Changing a minibinder against a DUF4166 domain-containing protein

The target is a DUF4166 domain-containing protein from Betaproteobacteria.

Target sequence: MGESFDRLPPAVQRFHKLAGLQELHGWVDIEAPSTPAARLLALCLGTPLRATSGPIRFELRAAAESETWTRHFPSQKMTSRLRLEARRVVEQLGAARLTFELCEAEGRLEMRLMGLRFFGVPCPRWLLPKVVAEETGQNDRLHFRVQASLPVIGTVTSYRGHLIVAEKT

Starting binder: GEEISEDEEEERRQAKRDFAAIVIRMAETVIRRLREAGDEDEADEAVRELVFKLLRAALALLQSDPDGNEALIRQLEELIEVLQ

Here is the predicted structure of the unmutated complex.
Amino acid sequence: MGESFDRLPPAVQRFHKLAGLQELHGWVDIEAPSTPAARLLALCLGTPLRATSGPIRFELRAAAESETWTRHFPSQKMTSRLRLEARRVVEQLGAARLTFELCEAEGRLEMRLMGLRFFGVPCPRWLLPKVVAEETGQNDRLHFRVQASLPVIGTVTSYRGHLIVAEKT
Amino acid sequence: GEEISEDEEEERRQAKRDFAAIVIRMAETVIRRLREAGDEDEADEAVRELVFKLLRAALALLQSDPDGNEALIRQLEELIEVLQ
């Protein structure tokens, strides 16, 4: 990221500089998986199963080589483990290991899916889901939008909202 | 007619085993997560039926060529009984 990171909104930069144990709060709007097959996949990943809106509590455990993110949605929690490998983020989310490339575009942080392993089996490129994973900022708010879908199967996960990322005093 | 190589036949057999193994792990994961989230949800019945159908499909695939697959077949049968 380097110079691209400096172009991100301040709230996004502050979020990604957090270390140790942190707790953030905000709001989230969640859509349910669109089909039974999508719901099956969401169960395997631990992503939200019900459409709802409400407060989100975000817990961060950031260590030198890895981070654990726990999102407490209104009706369930979602835990993932992330690590940074060069310019790529590797995320373990339930049964999936996702590899993302980070890009800055017009003040947005975008995570582009580069690869996926499901229960340890690599996913062929033609089966990779379409993923939207964006962060932007406004004032003290980090706004996020995440959506993952597959042809025929439909939307597996879709949520958006914000986290309050206040300046430390 | 055309002859399929031994490598292609083994690749096809391995693909069947890989599919069954994924379905087994998927079923185990779904059962565990449904127990953790509470066992009674109407939307989860559709998922249980889908997993049940996937288990039966995997079982049928392995039973058509059972040599070397008896452990996987047993696992599939056990999971089918759990989800009934």

All structures and binding effects described here are computed, not measured.

1. The starting binder is the current lead. Its Arg33 touches target Leu43 and hydrogen-bonds to that residue's backbone, while its Leu50 rests on target Ala37 and Leu40. What follows from changing Arg33 to Lys and Leu50 to Phe? Prediction: The variant is far less likely to bind, by the model, and has no reliable placement. Lysine may miss the backbone, or the phenyl ring may crowd the target helix.

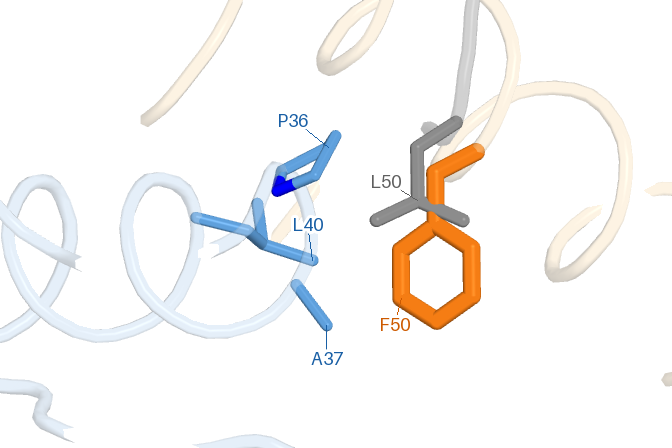
Leu50 to Phe near target Pro36, Ala37 and Leu40, with the old side chain gray, the new one orange and target residues blue. Dashes in these pictures mark polar contacts in a single prediction; only those that persist from model to model count as bonds in the text.

2. In the binder's first helix, Arg25 lies against target Phe119 and hydrogen-bonds to its backbone, while Thr29 grazes target Leu43, Cys44 and Phe119. How do Arg25 to Lys and Thr29 to Phe fare? Prediction: They score far below the current lead. The docking is uncertain, but a ring may not fit where threonine sits.

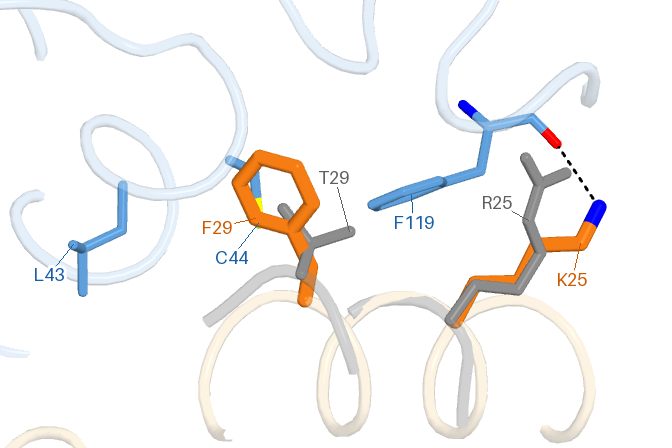
Thr29 to Phe and Arg25 to Lys, with target Leu43, Cys44 and Phe119.

3. Binder Ala43, in the second helix, touches target Arg39. What if Ala43 to Arg accompanies Arg25 to Glu, beside target Phe119? Prediction: The pair is expected to hurt. Glu25 keeps the Phe119 contact without the hydrogen bond, and the new arginine brings positive charge close to Arg39, probably causing repulsion.

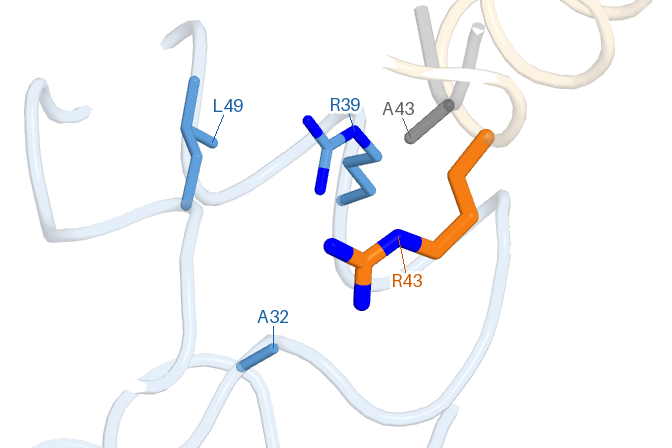
Ala43 to Arg, with target Ala32, Arg39 and Leu49.

4. Binder Ile22 meets target Phe118 and Val121, and binder Asp44 forms a salt bridge with target Arg39. What do Ile22 to Leu and Asp44 to Trp do? Prediction: They are predicted to destabilize the complex greatly, leaving no dependable structure. Bulky, neutral tryptophan cannot keep the salt bridge, which may contribute.

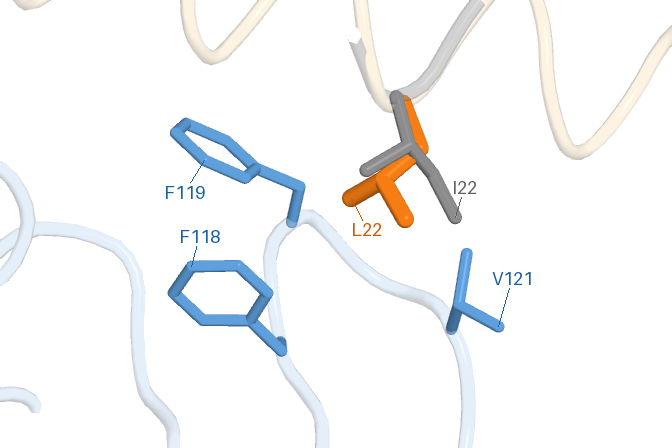
Ile22 to Leu, with target Phe118, Phe119 and Val121.

5. Binder Ala43 and Val51 touch target Arg39 and Leu40, respectively. What comes of Ala43 to Glu with Val51 to Ala? Prediction: This variant scores below the current lead. Glu43 gains a salt bridge to Arg39, but Ala51 loses Leu40, and binder Val47 loses target Leu43. The missing hydrophobic packing seems to outweigh the added charge pair.

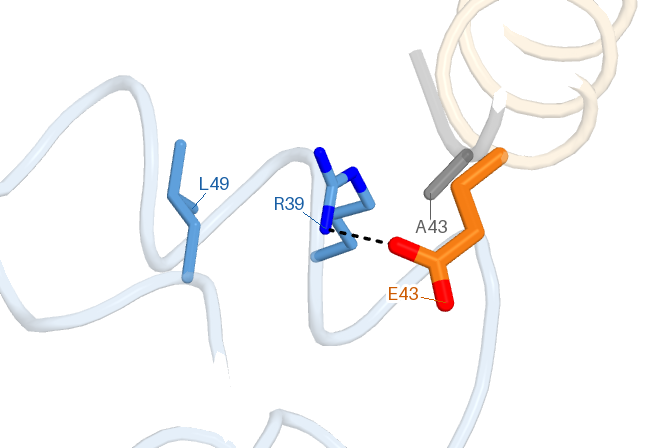
Ala43 to Glu, with target Arg39 and Leu49.

6. Binder Arg33 bonds to the backbone of target Leu43, and binder Leu50 covers target Ala37 and Leu40. What about Arg33 to Asn with Leu50 to Asn? Prediction: The changes are predicted to diminish binding sharply. No trustworthy arrangement emerges; asparagine may be too short for the first role and too polar for the second.

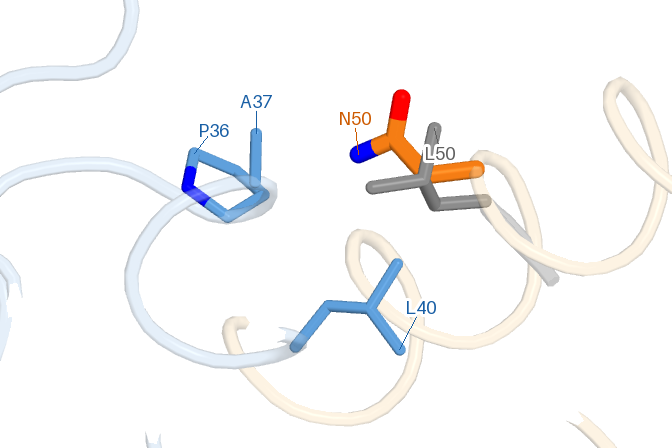
Leu50 to Asn, with target Pro36, Ala37 and Leu40.

7. Val47, in the binder's second helix, sits against target Arg39, Leu40 and Leu43. What happens with Val47 to Pro plus Arg33 to Thr, which also faces Leu43? Prediction: Binding is much less likely, by the model. Pro47 loses Leu43, which binder Thr33 and Thr29 touch. The backbone hydrogen bonds from binder positions 25 and 33 vanish, as does packing by binder Ala43 and Val51. Such scattered losses suggest that proline distorts the helix.

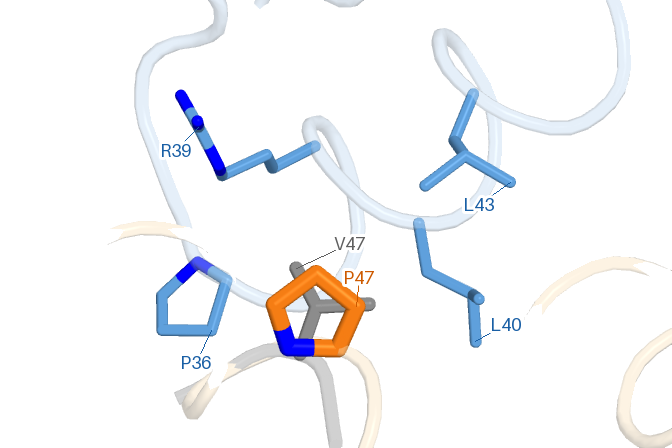
Val47 to Pro, with target Pro36, Arg39, Leu40 and Leu43.

8. Binder Arg25 and Arg33 hydrogen-bond to the target backbone at Phe119 and Leu43. How does Arg25 to Phe with Arg33 to Lys compare? Prediction: It falls far below the current lead, and the model cannot place it securely. Phenylalanine's side chain cannot donate a hydrogen bond and lysine has less reach, so both links may be lost.

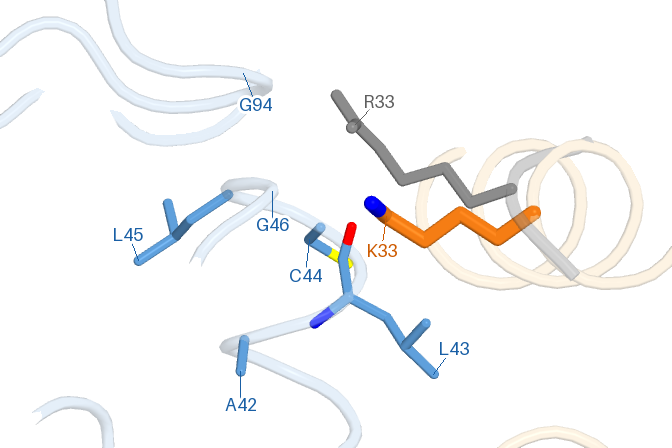
Arg33 to Lys overlaid on the current lead's pose, near target Leu43, Cys44 and Gly46.

9. Asp41, in a binder loop, pairs with target Arg39, while binder Leu50 contacts target Ala37 and Leu40. What is the effect of Asp41 to Tyr and Leu50 to Gln? Prediction: They are expected to hurt badly. Tyr41 finds no lasting partner, and Gln50 trades Leu40 for target Pro36. Binder Glu40 gains a salt bridge to target Arg50 and binder Ile22 reaches target Phe119, apparently too little compensation.

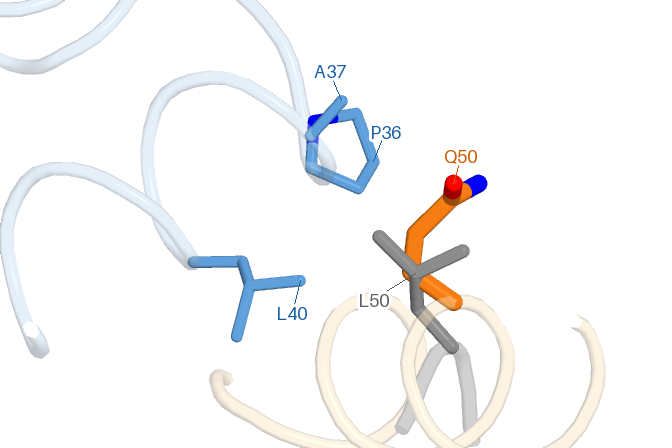
Leu50 to Gln, with target Pro36, Ala37 and Leu40.

10. Binder Ala46 rests on target Pro36, and binder Arg25 bonds to target Phe119. Where do Arg25 to Gln and Ala46 to Ser leave the design? Prediction: It scores far below the current lead. Both residues still touch their partners and binder Ile22 gains Phe119, but the hydrogen bond goes. A hydroxyl against nonpolar proline may be costly, though the contacts hardly explain so large a drop.

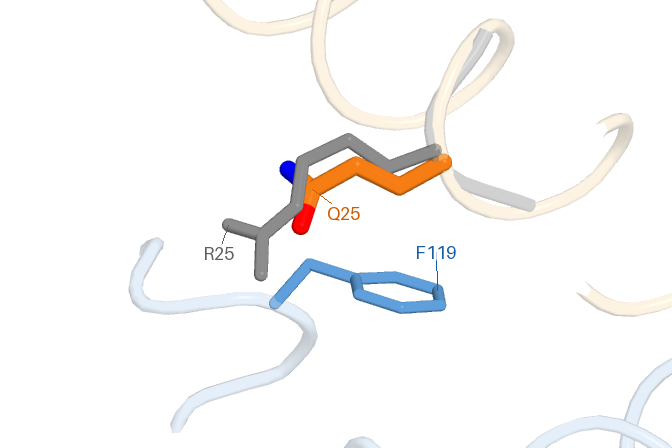
Arg25 to Gln, with target Phe119.

11. Binder Val30 and Val47 both touch target Leu43, with Val47 also meeting target Arg39 and Leu40. What results from Val30 to Phe and Val47 to Trp? Prediction: The pair is predicted to destabilize the complex severely. No convincing fit is found, perhaps because large rings hold the helices away from the target.

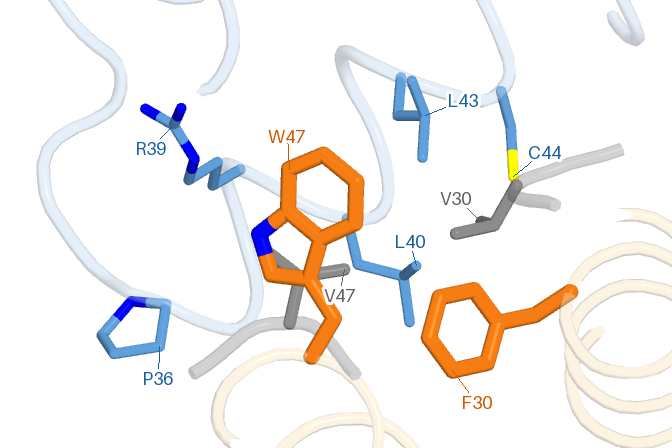
Val47 to Trp and Val30 to Phe, near target Arg39, Leu40 and Leu43.

12. Binder Leu50 lies on target Ala37 and Leu40, and Leu54, one helical turn along, brushes Leu40. How do Leu50 to Arg and Leu54 to Arg perform? Prediction: By the model, this variant is far less likely to bind. Its position is unresolved, but burying charges against a nonpolar patch is probably unfavorable.

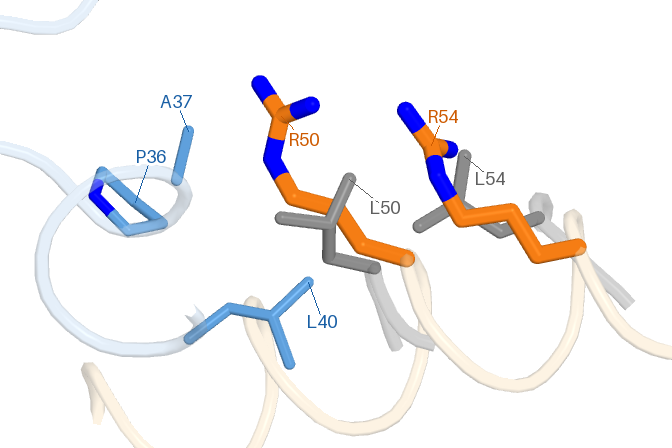
Leu50 to Arg and Leu54 to Arg, with target Pro36, Ala37 and Leu40.

13. Asp18 and Ala37, in the binder's first helix, make no persistent target contact, while binder Ala43 touches target Arg39. What do Asp18 to Asn, Ala37 to Met and Ala43 to Glu do together? Prediction: They are predicted to boost binding, and the variant becomes the current lead. Asn18 reaches target Val121, Glu43 forms a salt bridge with Arg39, and Met37 has no steady partner. Binder Val47 shifts from target Leu43 to Pro36. The bridge plausibly helps with binder Val51 retained, unlike in variant 5, but no change is tested alone.

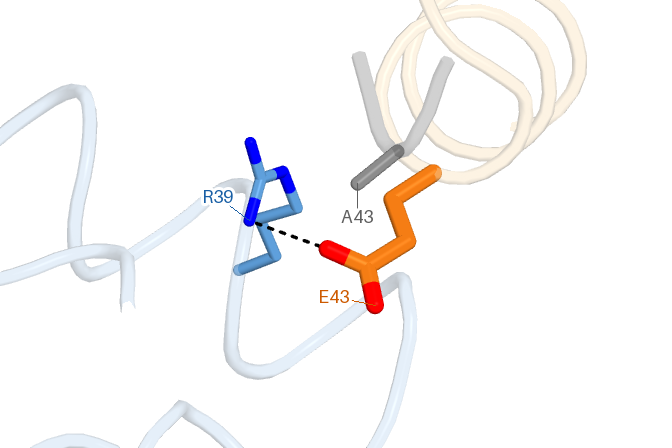
Ala43 to Glu, with target Arg39.

14. In the current lead, Val30 only skims target Leu40, and Leu50 sits on target Ala37 and Leu40. What follows from Val30 to Ala and Leu50 to Val? Prediction: The variant scores above the current lead and replaces it. Ala30 lightly touches target Leu40 and Leu43, while Val50 moves onto target Pro36. Smaller nonpolar side chains may let the helices settle more comfortably.

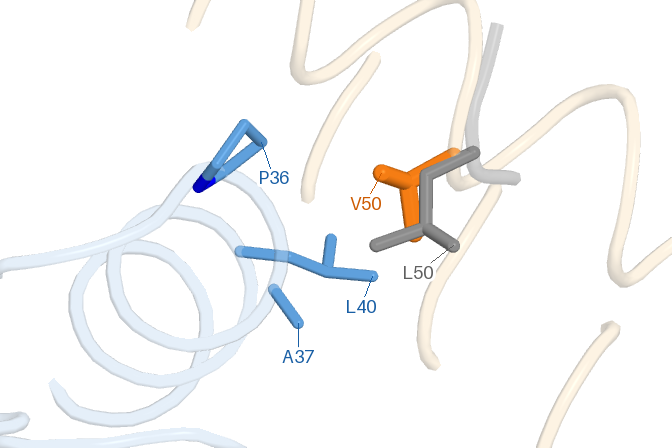
Leu50 to Val, with target Pro36, Ala37 and Leu40.

15. Binder Ala30 grazes target Leu40 and Leu43, and binder Asp44 now forms salt bridges with target Arg39 and Arg50. What about Ala30 to Leu with Asp44 to Ser? Prediction: This is expected to hurt greatly, so the current lead stays. Ser44 loses both bridges, and Leu30 only brushes Leu43. Lost charge pairing is a likely cause, though added bulk may contribute.

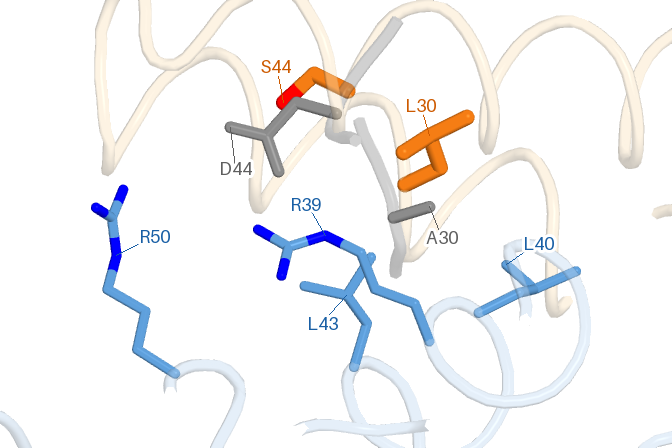
Asp44 to Ser and Ala30 to Leu, with target Arg39, Leu40, Leu43 and Arg50.

16. Binder Ile22 contacts target Phe118 and Val121, while binder Arg25 now touches target Phe119 without a hydrogen bond. How do Ile22 to Val and Arg25 to Gly fare? Prediction: They are predicted to stabilize the complex, and both carry forward. Gly25 scarcely reaches Phe119, but Val22 meets all three target residues. Binder Asn18 and Val50 pick up target Val121 and Ala37, respectively. Trimming here may allow a closer fit, with no arginine hydrogen bond left to lose.

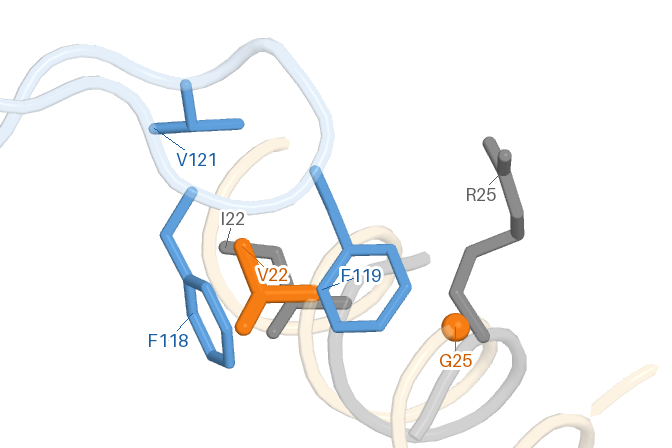
Ile22 to Val and Arg25 to Gly, with target Phe118, Phe119 and Val121.

17. Leu34, in the binder's first helix, leans on target Leu43, while Asn69, in a binder loop, has no stable target contact. What do Leu34 to Ile and Asn69 to Ser do? Prediction: The variant scores about level with the current lead, which stays. Ile34 keeps Leu43 and Ser69 remains unengaged, suggesting that either hydrophobic isomer serves at position 34.

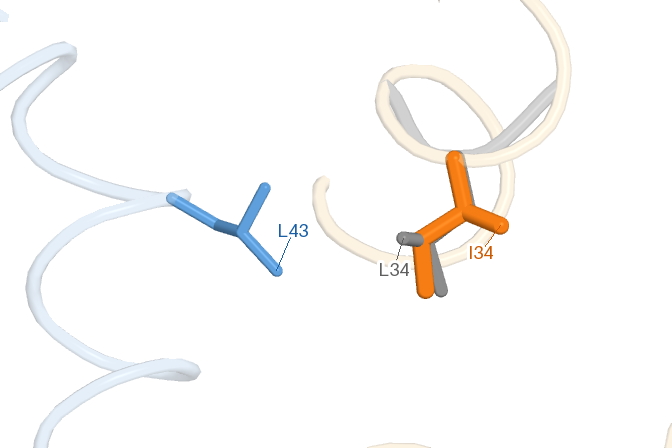
Leu34 to Ile, with target Leu43.

The best design is variant 16, which also carries the changes from variants 13 and 14. It scores far above the starting binder, and its interface is predicted with confidence.

Final binder: GEEISEDEEEERRQAKRNFAAVVIGMAETAIRRLREMGDEDEEDEAVREVVFKLLRAALALLQSDPDGNEALIRQLEELIEVLQ

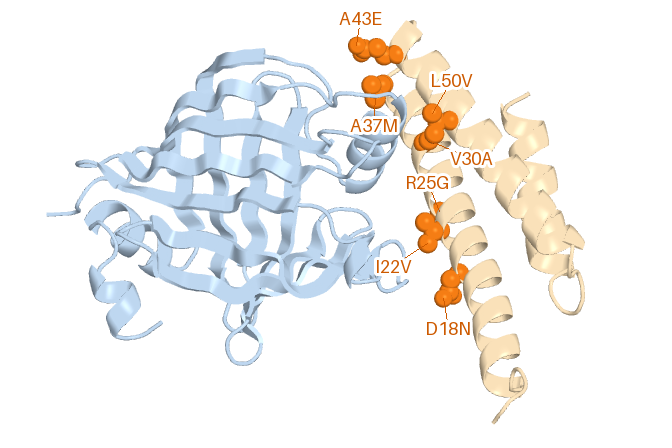
The final complex, with the target pale blue, the binder pale orange and side chains that differ from the start as orange spheres.

The predictions favor a compact nonpolar face bordered by acidic side chains. On the binder's first helix, Val22 and Met26 cover target Phe118 and Phe119, with Met26 also reaching target Leu40 and Cys44. Binder Asn18, Thr29, Leu34 and Met37 meet target Val121, Cys44, Leu43 and Leu49, respectively, and binder Arg33 donates a hydrogen bond to the Leu43 backbone. Small residues suit binder positions 25 and 30 in this setting.

On the binder's second helix, the model prefers modest nonpolar side chains, Ala46, Val47, Val50 and Val51, over the patch formed by target Pro36, Ala37 and Leu40. Acids suit the neighboring arginines: binder Glu43 and Asp44 pair with target Arg39, and binder Asp41 with target Arg50.

Since changes always come in combination, each position's role is an inference. With that caution, the predictions disfavor aromatic bulk at binder positions 29, 30, 47 and 50, polar or charged residues at 50, proline at 47, positive charge at 43, shortening Val51, and giving up Arg33, Asp41 or Asp44.